Designing an antibody Fv against an ArsR family regulator

The starting design is an antibody Fv modeled against an ArsR family transcriptional regulator from Euryarchaeota, whose sequence here may be a single domain. All structures and effects on binding are computed, and none has been tested experimentally.

Target: MKKETIDLFFSTKTLQIFLKMDEEDYVANIRHKVGCMYSYTTAKMRAFEKLGLVTSERKGRVVWYKLTDRGRVLREKLKDLVEG

Starting design: VH: QVQLQQPGAELVKPGASVKMSCKASGYTFTSYWMTWVKQRPGQGLEWIGDIDPSNGETNYNEKFKSKATLTVDTSSSTAYMQLRSLTSEDSAVYYCARLSFSNSDEEEEMSYWGQGTSVTVSS VL: DIVLTQSPVSLAVSLGQRATISCRASESLGPAYSELIYWYQQKPGQAPKLLIYRASSLASGIPARFSGSGSRTDFTLTIHPVEADDVATYYCQQNYGVSLTFGGGTKLEIK

The predicted pose of the binder on its target:
């Protein structure tokens, strides 16, 4: 696992954002589910995209984020770690 | 507190143009799209278009593409809509609004509307 | 454009009763239970006021007797119990498409 990926997920809020997002979701919805600020959530979603864990697309005035195959695999591993 | 200030009324002649303002205060002007809405007397709400003040990007209802032009002046936090070639069908109240789809840390559970500019096209 | 069809066009409801207003979209408006559909109240001479955002979330300062429900393409605004202050016209609005659209409006009166 790359150092940047490890550093990113040692934050509880970052982990919550990644685990609680729907398969396709948007920042305003995600931040309400986690209870954190919009700007913080946006920064984490951009970091996930840089790591290839999500992709983004603007539909209308909202930027939508979608899990990649790599993102889904990592999310399942992280869920197993948190529950186990 | 968020406010959108619009002039109350404009009386204009057929065939002329009018440019109306929407002065924003109480929030970061460039962080939110500004939306314009038309309402004829006794009628429903009709979307005209919107503009992203950070870069000037616009979206228009196809019905209004030849009628309306949306601009902003970020130094004064003011949005503008110009209506051209006015007819009696343009007599309406025109609202500016910052709608709920927030992309900032400010409250998304709110929408903010100006009080509307009543445009009357004289016969 | 995404068409929003409201029904009924008008209704009269006794004080204390339930008012139900429907909005049907011509296509899905986003993830289930977080669709980009909004409800507004408008009284004569006033700007619209947000009641419900993202299908079912109550806007700031709005009493809990207003609620939004539905998913996919079928959405409902419910007012229970209806109070005299609720006499107004109600609009649904979507922000999923590039073009924003409004429903045609529903006028609520007290009978």
């Amino acid at each position: 696992m790359k150092k940047e990926t490890i550093d990113l997920f040692f934050s509880t809020k970052t982990l919550q954002i990644f685990l609680k997002m729907d398969e396709e979701d948007y920042v305003a919805n995600i931040r309400h589910k986690v209870g954190c600020m919009y700007s913080y959530t946006t920064a984490k979603m951009r970091a996930f995209e840089k790591l290839g864990l999500v992709t983004s697309e603007r539909k209308g005035r909202v930027v939508w984020y979608k899990l990649t195959d790599r993102g889904r695999v990592l999310r399942e591993k992280l869920k197993d770690l948190v529950e186990g | 507190q968020v406010q959108l200030q619009q002039p109350g009324a404009e009386l204009v002649k057929p065939g002329a143009s009018v440019k109306m303002s929407c002065k924003a205060s109480g929030y970061t002007f460039t962080s939110y799209w500004m939306t314009w809405v038309k309402q004829r007397p006794g009628q429903g709400l009709e979307w005209i278009g919107d503009i992203d003040p950070s870069n000037g990007e616009t979206n228009y209802n196809e019905k209004f593409k030849s009628k309306a032009t949306l601009t902003v002046d970020t130094s004064s936090s003011t949005a503008y809509m110009q209506l051209r070639s006015l007819t009696s069908e343009d007599s309406a109240v025109y609202y500016c609004a910052r709608l709920s789809f927030s992309n900032s840390d400010e409250e998304e559970e709110m929408s903010y509307w100006g009080q509307g500019t009543s445009v009357t096209v004289s016969s | 454009d995404i068409v929003l069809t409201q029904s009924p066009v008008s209704l009269a409801v006794s004080l204390g009763q339930r008012a139900t207003i429907s909005c049907r979209a011509s296509e899905s408006l986003g993830p289930a239970y977080s669709e980009l559909i909004y409800w507004y109240q408008q009284k004569p001479g006033q700007a619209p006021k947000l009641l419900i955002y993202r299908a079912s979330s109550l806007a700031s300062g709005i009493p809990a007797r207003f609620s939004g429900s539905g998913s996919r393409t079928d959405f409902t605004l419910t007012i229970h119990p209806v109070e005299a202050d609720d006499v107004a016209t109600y609009y649904c609005q979507q922000n999923y498409g590039v073009s924003l659209t409004f429903g045609g409006g529903t006028k609520l009166e007290i009978k």

HC and LC mark the binder's heavy and light chains, each numbered sequentially rather than by an antibody scheme. Residues without a chain label belong to the target.

The Fv gathers around R61, in a target loop. HC W33, HC F101 and LC L100 pack on this arginine, HC D50 forms a salt bridge with it, and LC CDR3 supplies hydrogen bonds. LC CDR1 lies across Y26 and W64, while HC CDR3 reaches M37, Y38 and S39. Each mutant is built on and compared with the reference, the best design so far.

1. This mutant combines HC D52N, HC D105G, LC Y33K and LC N95G. HC D105 packs on M37 and Y38 and hydrogen-bonds to Y38 and S39, LC N95 hydrogen-bonds to R61, and the other two lack steady contacts. Is it predicted to bind more strongly? Yes, and it becomes the reference. The pose shifts, HC G105 makes a backbone hydrogen bond with V63, and HC F101 gains V62. The glycines may let the loops settle differently, though no mutation can be credited alone.

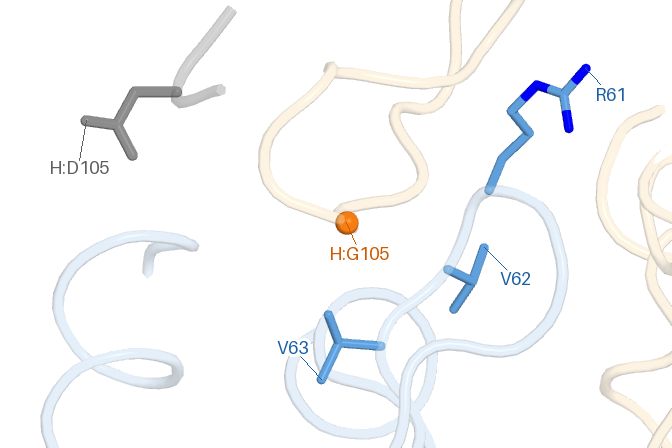
HC D105G near R61, V62 and V63, with the old binder laid onto the new pose; old side chains are gray, new ones orange and target residues blue. Each close-up shows one of several predicted models, with close polar atoms joined by dashes; a bond that most other predictions lack is treated as absent in the text.

2. LC G30 grazes W64, and LC E35 has no steady partner. What is the likely effect of LC G30S with LC E35Q? Likely a large gain in binding, so both are carried forward. The pose shifts again: the backbones of HC S104 and HC G105 hydrogen-bond to Y38, and LC A32 packs on D25. LC S30 makes no steady contact, and LC Q35 only brushes Y26 and N29. Removing a negative charge near the acidic D22–D25 stretch may help.

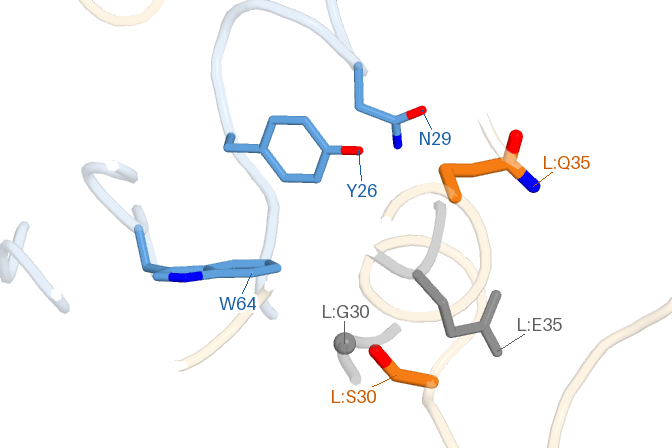
LC E35Q and LC G30S with Y26, N29 and W64.

3. HC L99, in CDR3, has no steady contact, while LC Y96 packs on W64 and hydrogen-bonds to it through the backbone. Do HC L99P and LC Y96F strengthen or weaken the modeled complex? They weaken it greatly. LC F96 keeps the packing without the hydrogen bond, HC F101 leaves V62, and HC G105 loses Y38. Proline may reshape HC CDR3 in this setting.

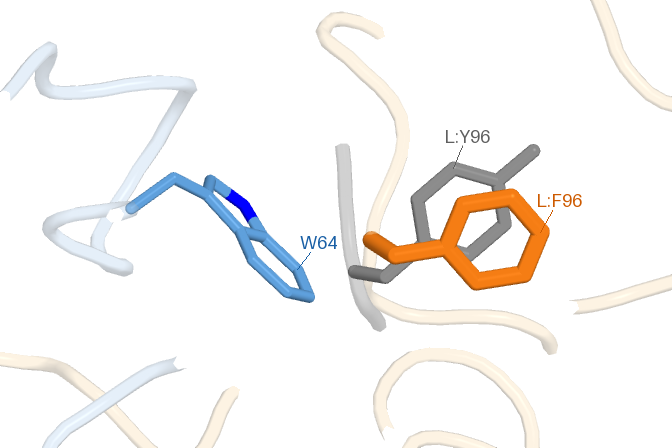
LC Y96F beside W64.

4. HC E57Q, HC G105E, LC R54D and LC Y96F come together. HC E57 grazes R58, HC G105 bonds to Y38, and LC Y96 lies on W64. LC R54 hydrogen-bonds to N29 and packs on H32. Is stronger binding predicted? No, it appears far weaker, and no reliable pose emerges. The charge reversal at LC 54 and the added bulk at HC 105 are both plausible causes.

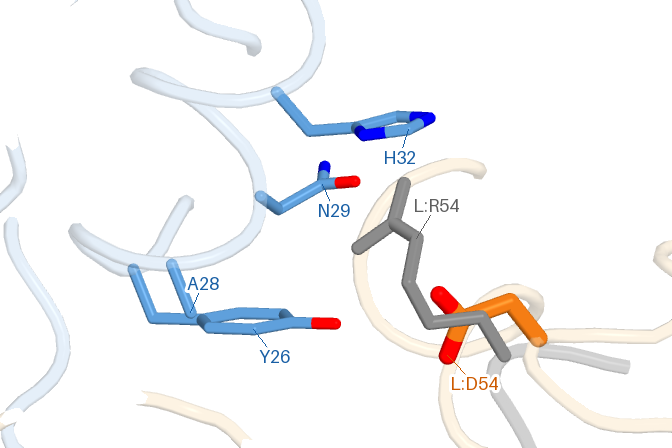
LC R54D with Y26, A28, N29 and H32.

5. HC G105 bonds to Y38, LC P31 brushes D22, and LC L36 packs on Y26 and W64. What is the likely effect of HC G105A, LC P31L and LC L36E? Likely a large loss, with the Fv no longer placed reliably. A carboxylate is probably a poor substitute for leucine against these aromatic rings.

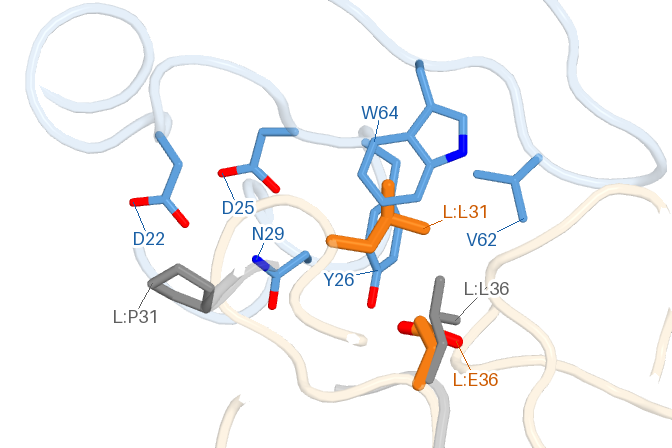
LC L36E and LC P31L near D22, Y26 and W64, laid onto the reference pose.

6. HC N59H, LC L36Y and LC G95T alter a light touch on G60, the packing on Y26 and W64, and a light touch on R61 and V62, respectively. Do they strengthen or weaken the predicted complex? They weaken it severely, leaving the pose uncertain. Larger side chains at LC 36 and LC 95 may not fit.

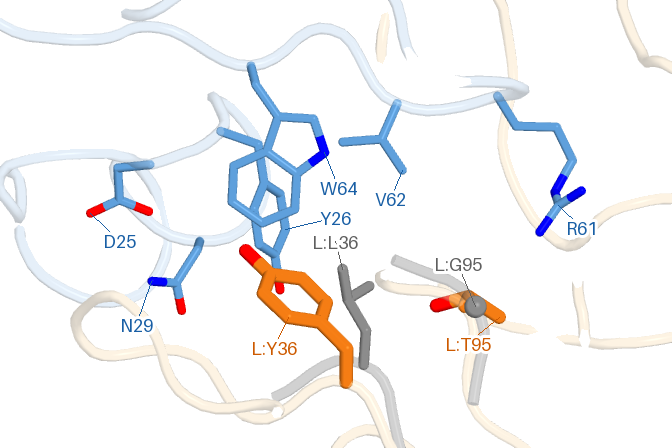
LC L36Y and LC G95T near Y26, R61, V62 and W64, laid onto the reference pose.

7. LC A32 packs on D25, Y26 and W64, with a backbone hydrogen bond to Y26, and LC Q35 skims Y26 and N29. Is the LC A32Y, LC Q35I mutant predicted to bind more strongly? No, it appears much weaker and finds no dependable pose. Tyrosine is probably too large for the alanine's niche.

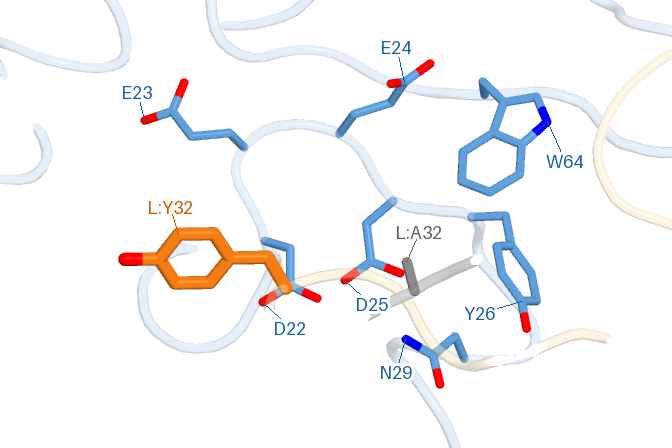
LC A32Y near D25, Y26 and W64, laid onto the reference pose.

8. HC N59 grazes G60, and LC Y96 rests on W64. What is the likely effect of HC N59Q with LC Y96H? Likely a large loss, without a convincing pose. The smaller, more polar histidine may cover the tryptophan poorly, although the HC mutation could contribute.

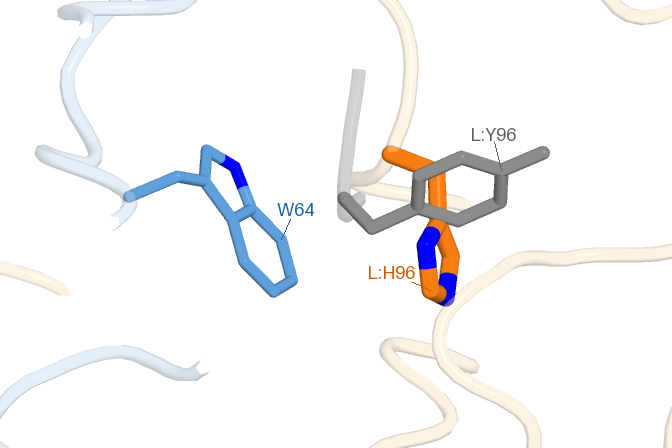
LC Y96H beside W64.

9. HC S104Q and HC G105R replace residues whose backbones bond to Y38. They come with LC G97I, at a residue skimming K59 and G60, and LC L100A, at one packing on R61. Does the set strengthen or weaken the modeled complex? It weakens it greatly. HC Q104 keeps its bond, but HC R105 only brushes Y38 and LC A100 hardly reaches R61. These losses apparently outweigh a new salt bridge from HC E106 to R31.

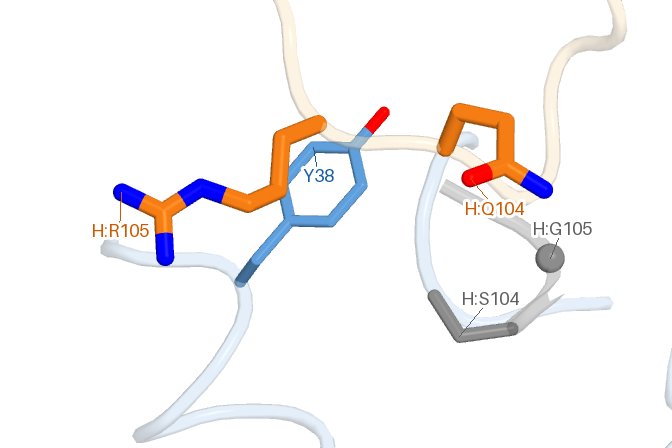
HC S104Q and HC G105R beside Y38, with the old binder laid onto the new pose.

10. HC S100T and HC E109P alter CDR3 residues without steady contacts, and LC Y96F alters a partner of W64. Is stronger binding predicted? Yes, and this mutant becomes the reference. LC F96 keeps both the packing and the backbone bond, so the tyrosine hydroxyl seems dispensable. Neither new HC residue makes steady contact, and the contacts do not explain the gain.

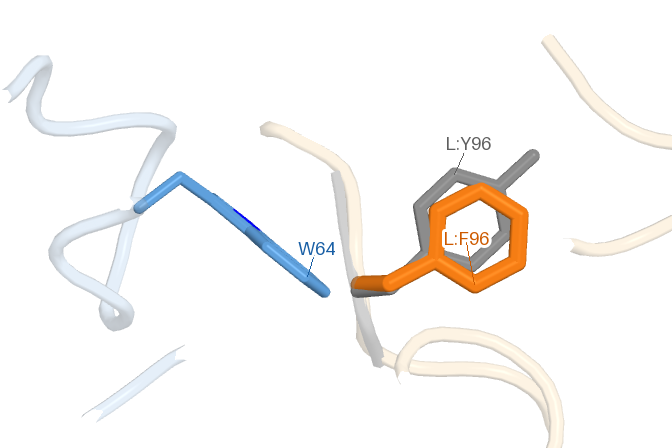
LC Y96F with W64.

11. HC L99 has no steady partner, and LC S99 grazes R61. What is the likely effect of HC L99P with LC S99P? Likely a large loss. The pose shifts, breaking the bonds from HC G105 to Y38 and LC F96 to W64, and LC V98 leaves K59. Together the prolines may distort the CDR3 loops.

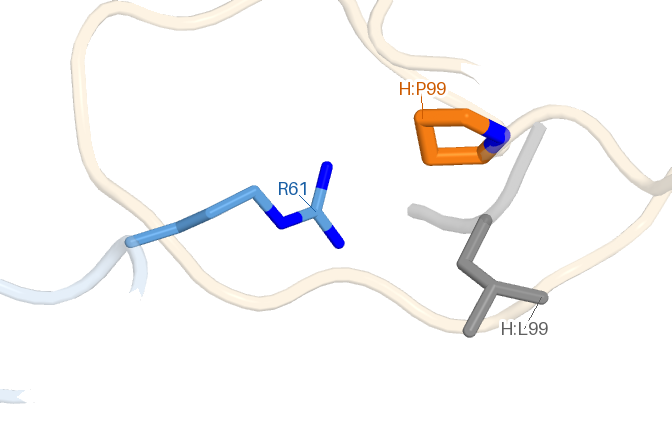
HC L99P near R61.

12. This mutant carries HC E106G, HC M110E, LC K33Y and LC F96Y. HC E106 packs on Y38, HC M110 has no steady contact, and both LC residues pack on W64. Is the modeled complex strengthened or weakened? It is weakened. LC Y33 adds hydrogen bonds to E24 and K59, but LC Y96 only skims W64 and LC A32 stops packing on Y26. The new bonds may come at the expense of aromatic packing.

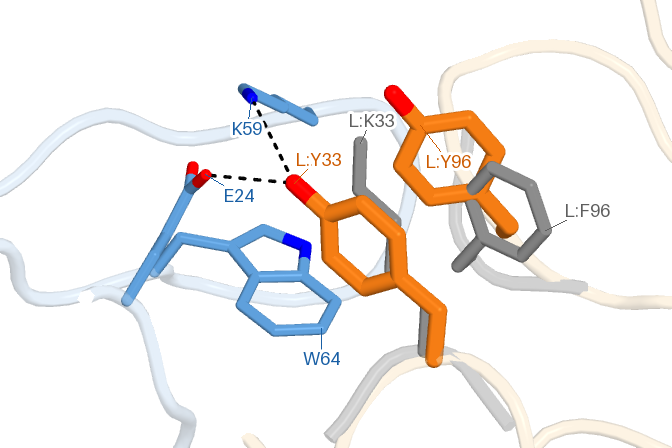
LC K33Y and LC F96Y with E24, K59 and W64.

13. HC L99P and LC S99P return with LC S34A. Of the old residues, only LC S99 touches the target, lightly at R61. Is stronger binding predicted? No, it appears weaker. The same backbone bonds to Y38 and W64 break as in mutant 11. LC S34A seems to soften that loss, though it makes no steady contact that would explain why.

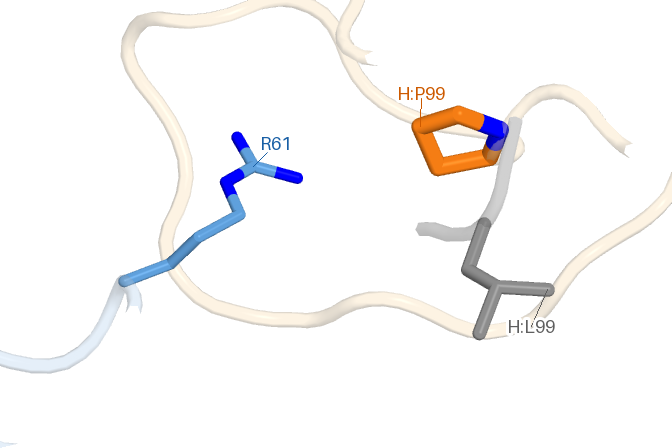
HC L99P beside R61.

14. Neither HC L99 nor HC M110 steadily touches the target. What is the likely effect of HC L99P with HC M110T? Likely no real change, and the reference stays. LC F96 loses its bond to W64, but HC G105 keeps Y38. Proline at HC 99 thus seems tolerable in some settings, perhaps when the hold on Y38 survives.

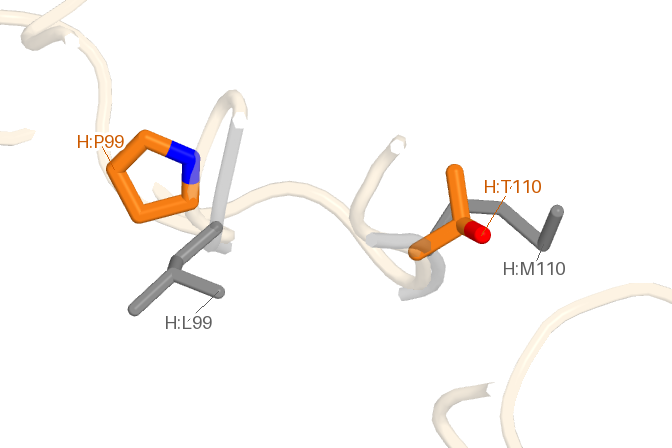
HC L99P and HC M110T, with no target residue close enough to draw.

15. LC A32 packs on D25, Y26 and W64, and LC K33 on W64. Do LC A32S and LC K33Y strengthen or weaken the predicted complex? They weaken it. LC S32 hydrogen-bonds to D22, D25 and N29, and LC Y33 to K59, but LC S32 leaves Y26 and LC F96 leaves W64. Again, added polar contacts seem not to repay lost packing.

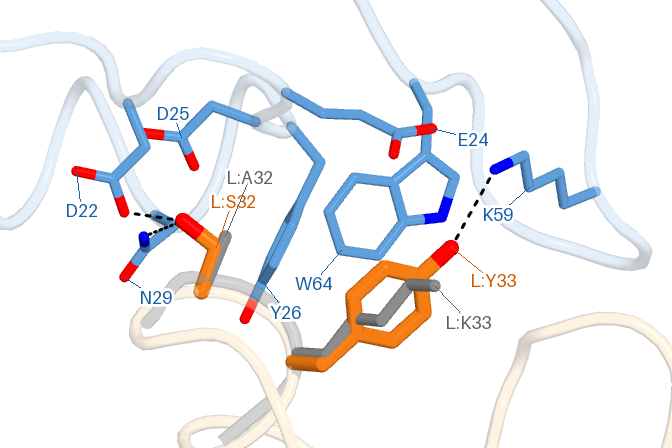
LC A32S and LC K33Y with D22, D25, Y26, N29, K59 and W64.

16. HC D50T, HC E57V, HC E106S and LC A32L are combined. HC D50 salt-bridges R61, HC E57 grazes R58, HC E106 packs on Y38, and LC A32 nestles against D25, Y26 and W64. Is stronger binding predicted? No, it appears far weaker, with no trustworthy pose. Losing the salt bridge or crowding the alanine's niche could each explain this.

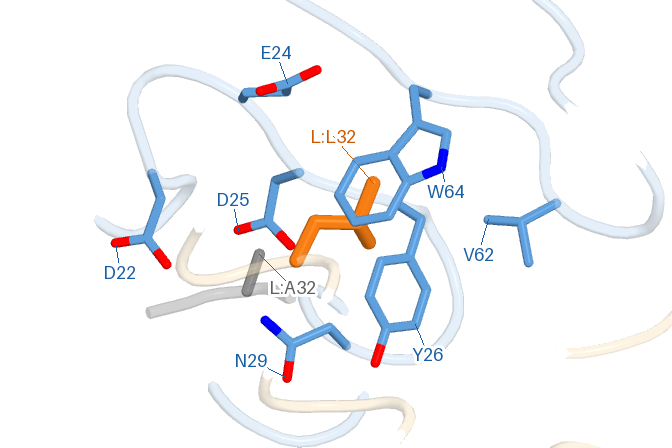
LC A32L near D25, Y26 and W64, laid onto the reference pose.

17. HC F101 packs on Y26 and V62, LC L36 on Y26 and W64, and LC F96 on W64, while the LC G97 backbone bonds to R61. What is the likely effect of HC F101Y, LC L36I, LC F96D and LC G97R? Likely a large loss, with the pose unresolved. Aspartate removes a ring from W64, and arginine may repel K59 and R61.

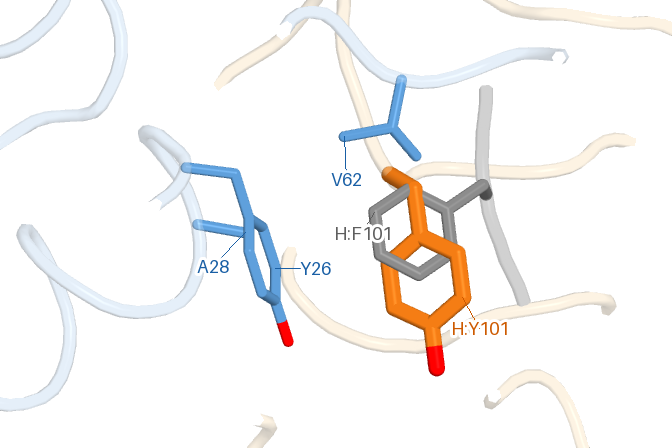
HC F101Y with Y26, A28 and V62.

18. HC E107 brushes A28, LC G97 bonds to R61, and LC L100 packs on it. Do HC E107T, LC G97P and LC L100R strengthen or weaken the modeled complex? They weaken it greatly. LC P97 loses the bond, and LC R100 puts a positive charge beside R61, which is probably unfavorable. Backbone bonds to Y38 and W64 also break.

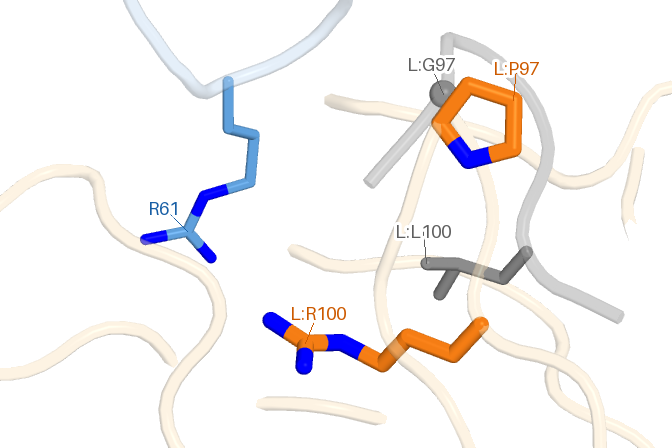
LC G97P and LC L100R beside R61.

The best design is mutant 10, which accumulates HC D52N, S100T, D105G and E109P, and LC G30S, Y33K, E35Q, N95G and Y96F. It is predicted to bind far better than the start, with moderate confidence in its interface.

Final design: VH: QVQLQQPGAELVKPGASVKMSCKASGYTFTSYWMTWVKQRPGQGLEWIGDINPSNGETNYNEKFKSKATLTVDTSSSTAYMQLRSLTSEDSAVYYCARLTFSNSGEEEPMSYWGQGTSVTVSS VL: DIVLTQSPVSLAVSLGQRATISCRASESLSPAKSQLIYWYQQKPGQAPKLLIYRASSLASGIPARFSGSGSRTDFTLTIHPVEADDVATYYCQQGFGVSLTFGGGTKLEIK

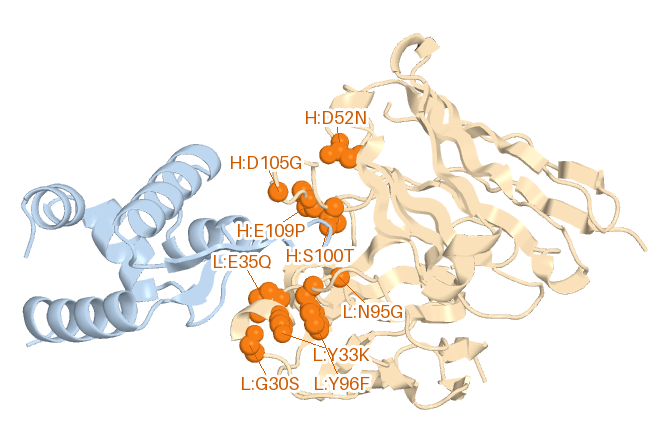
The final complex, with the target pale blue, the binder pale orange and side chains that differ from the start as orange spheres.

Because mutations always come in groups, the preferences at single positions are inferences. Around R61, the predictions favor an acid at HC 50, packing from HC W33 and LC L100, and backbone hydrogen bonds from LC G97 and LC V98. Against Y26, V62 and W64, they favor nonpolar side chains of fitting size: phenylalanine at HC 101 and LC 96, leucine at LC 36 and a small alanine at LC 32. Y38 is best met by the backbone of HC S104 and HC G105, and N29 and H32 by LC R54. The predictions disfavor positive charge beside R61, acids against the aromatic patch, bulk at LC 32 or HC 105, and extra hydrogen bonds gained by giving up packing on Y26 and W64.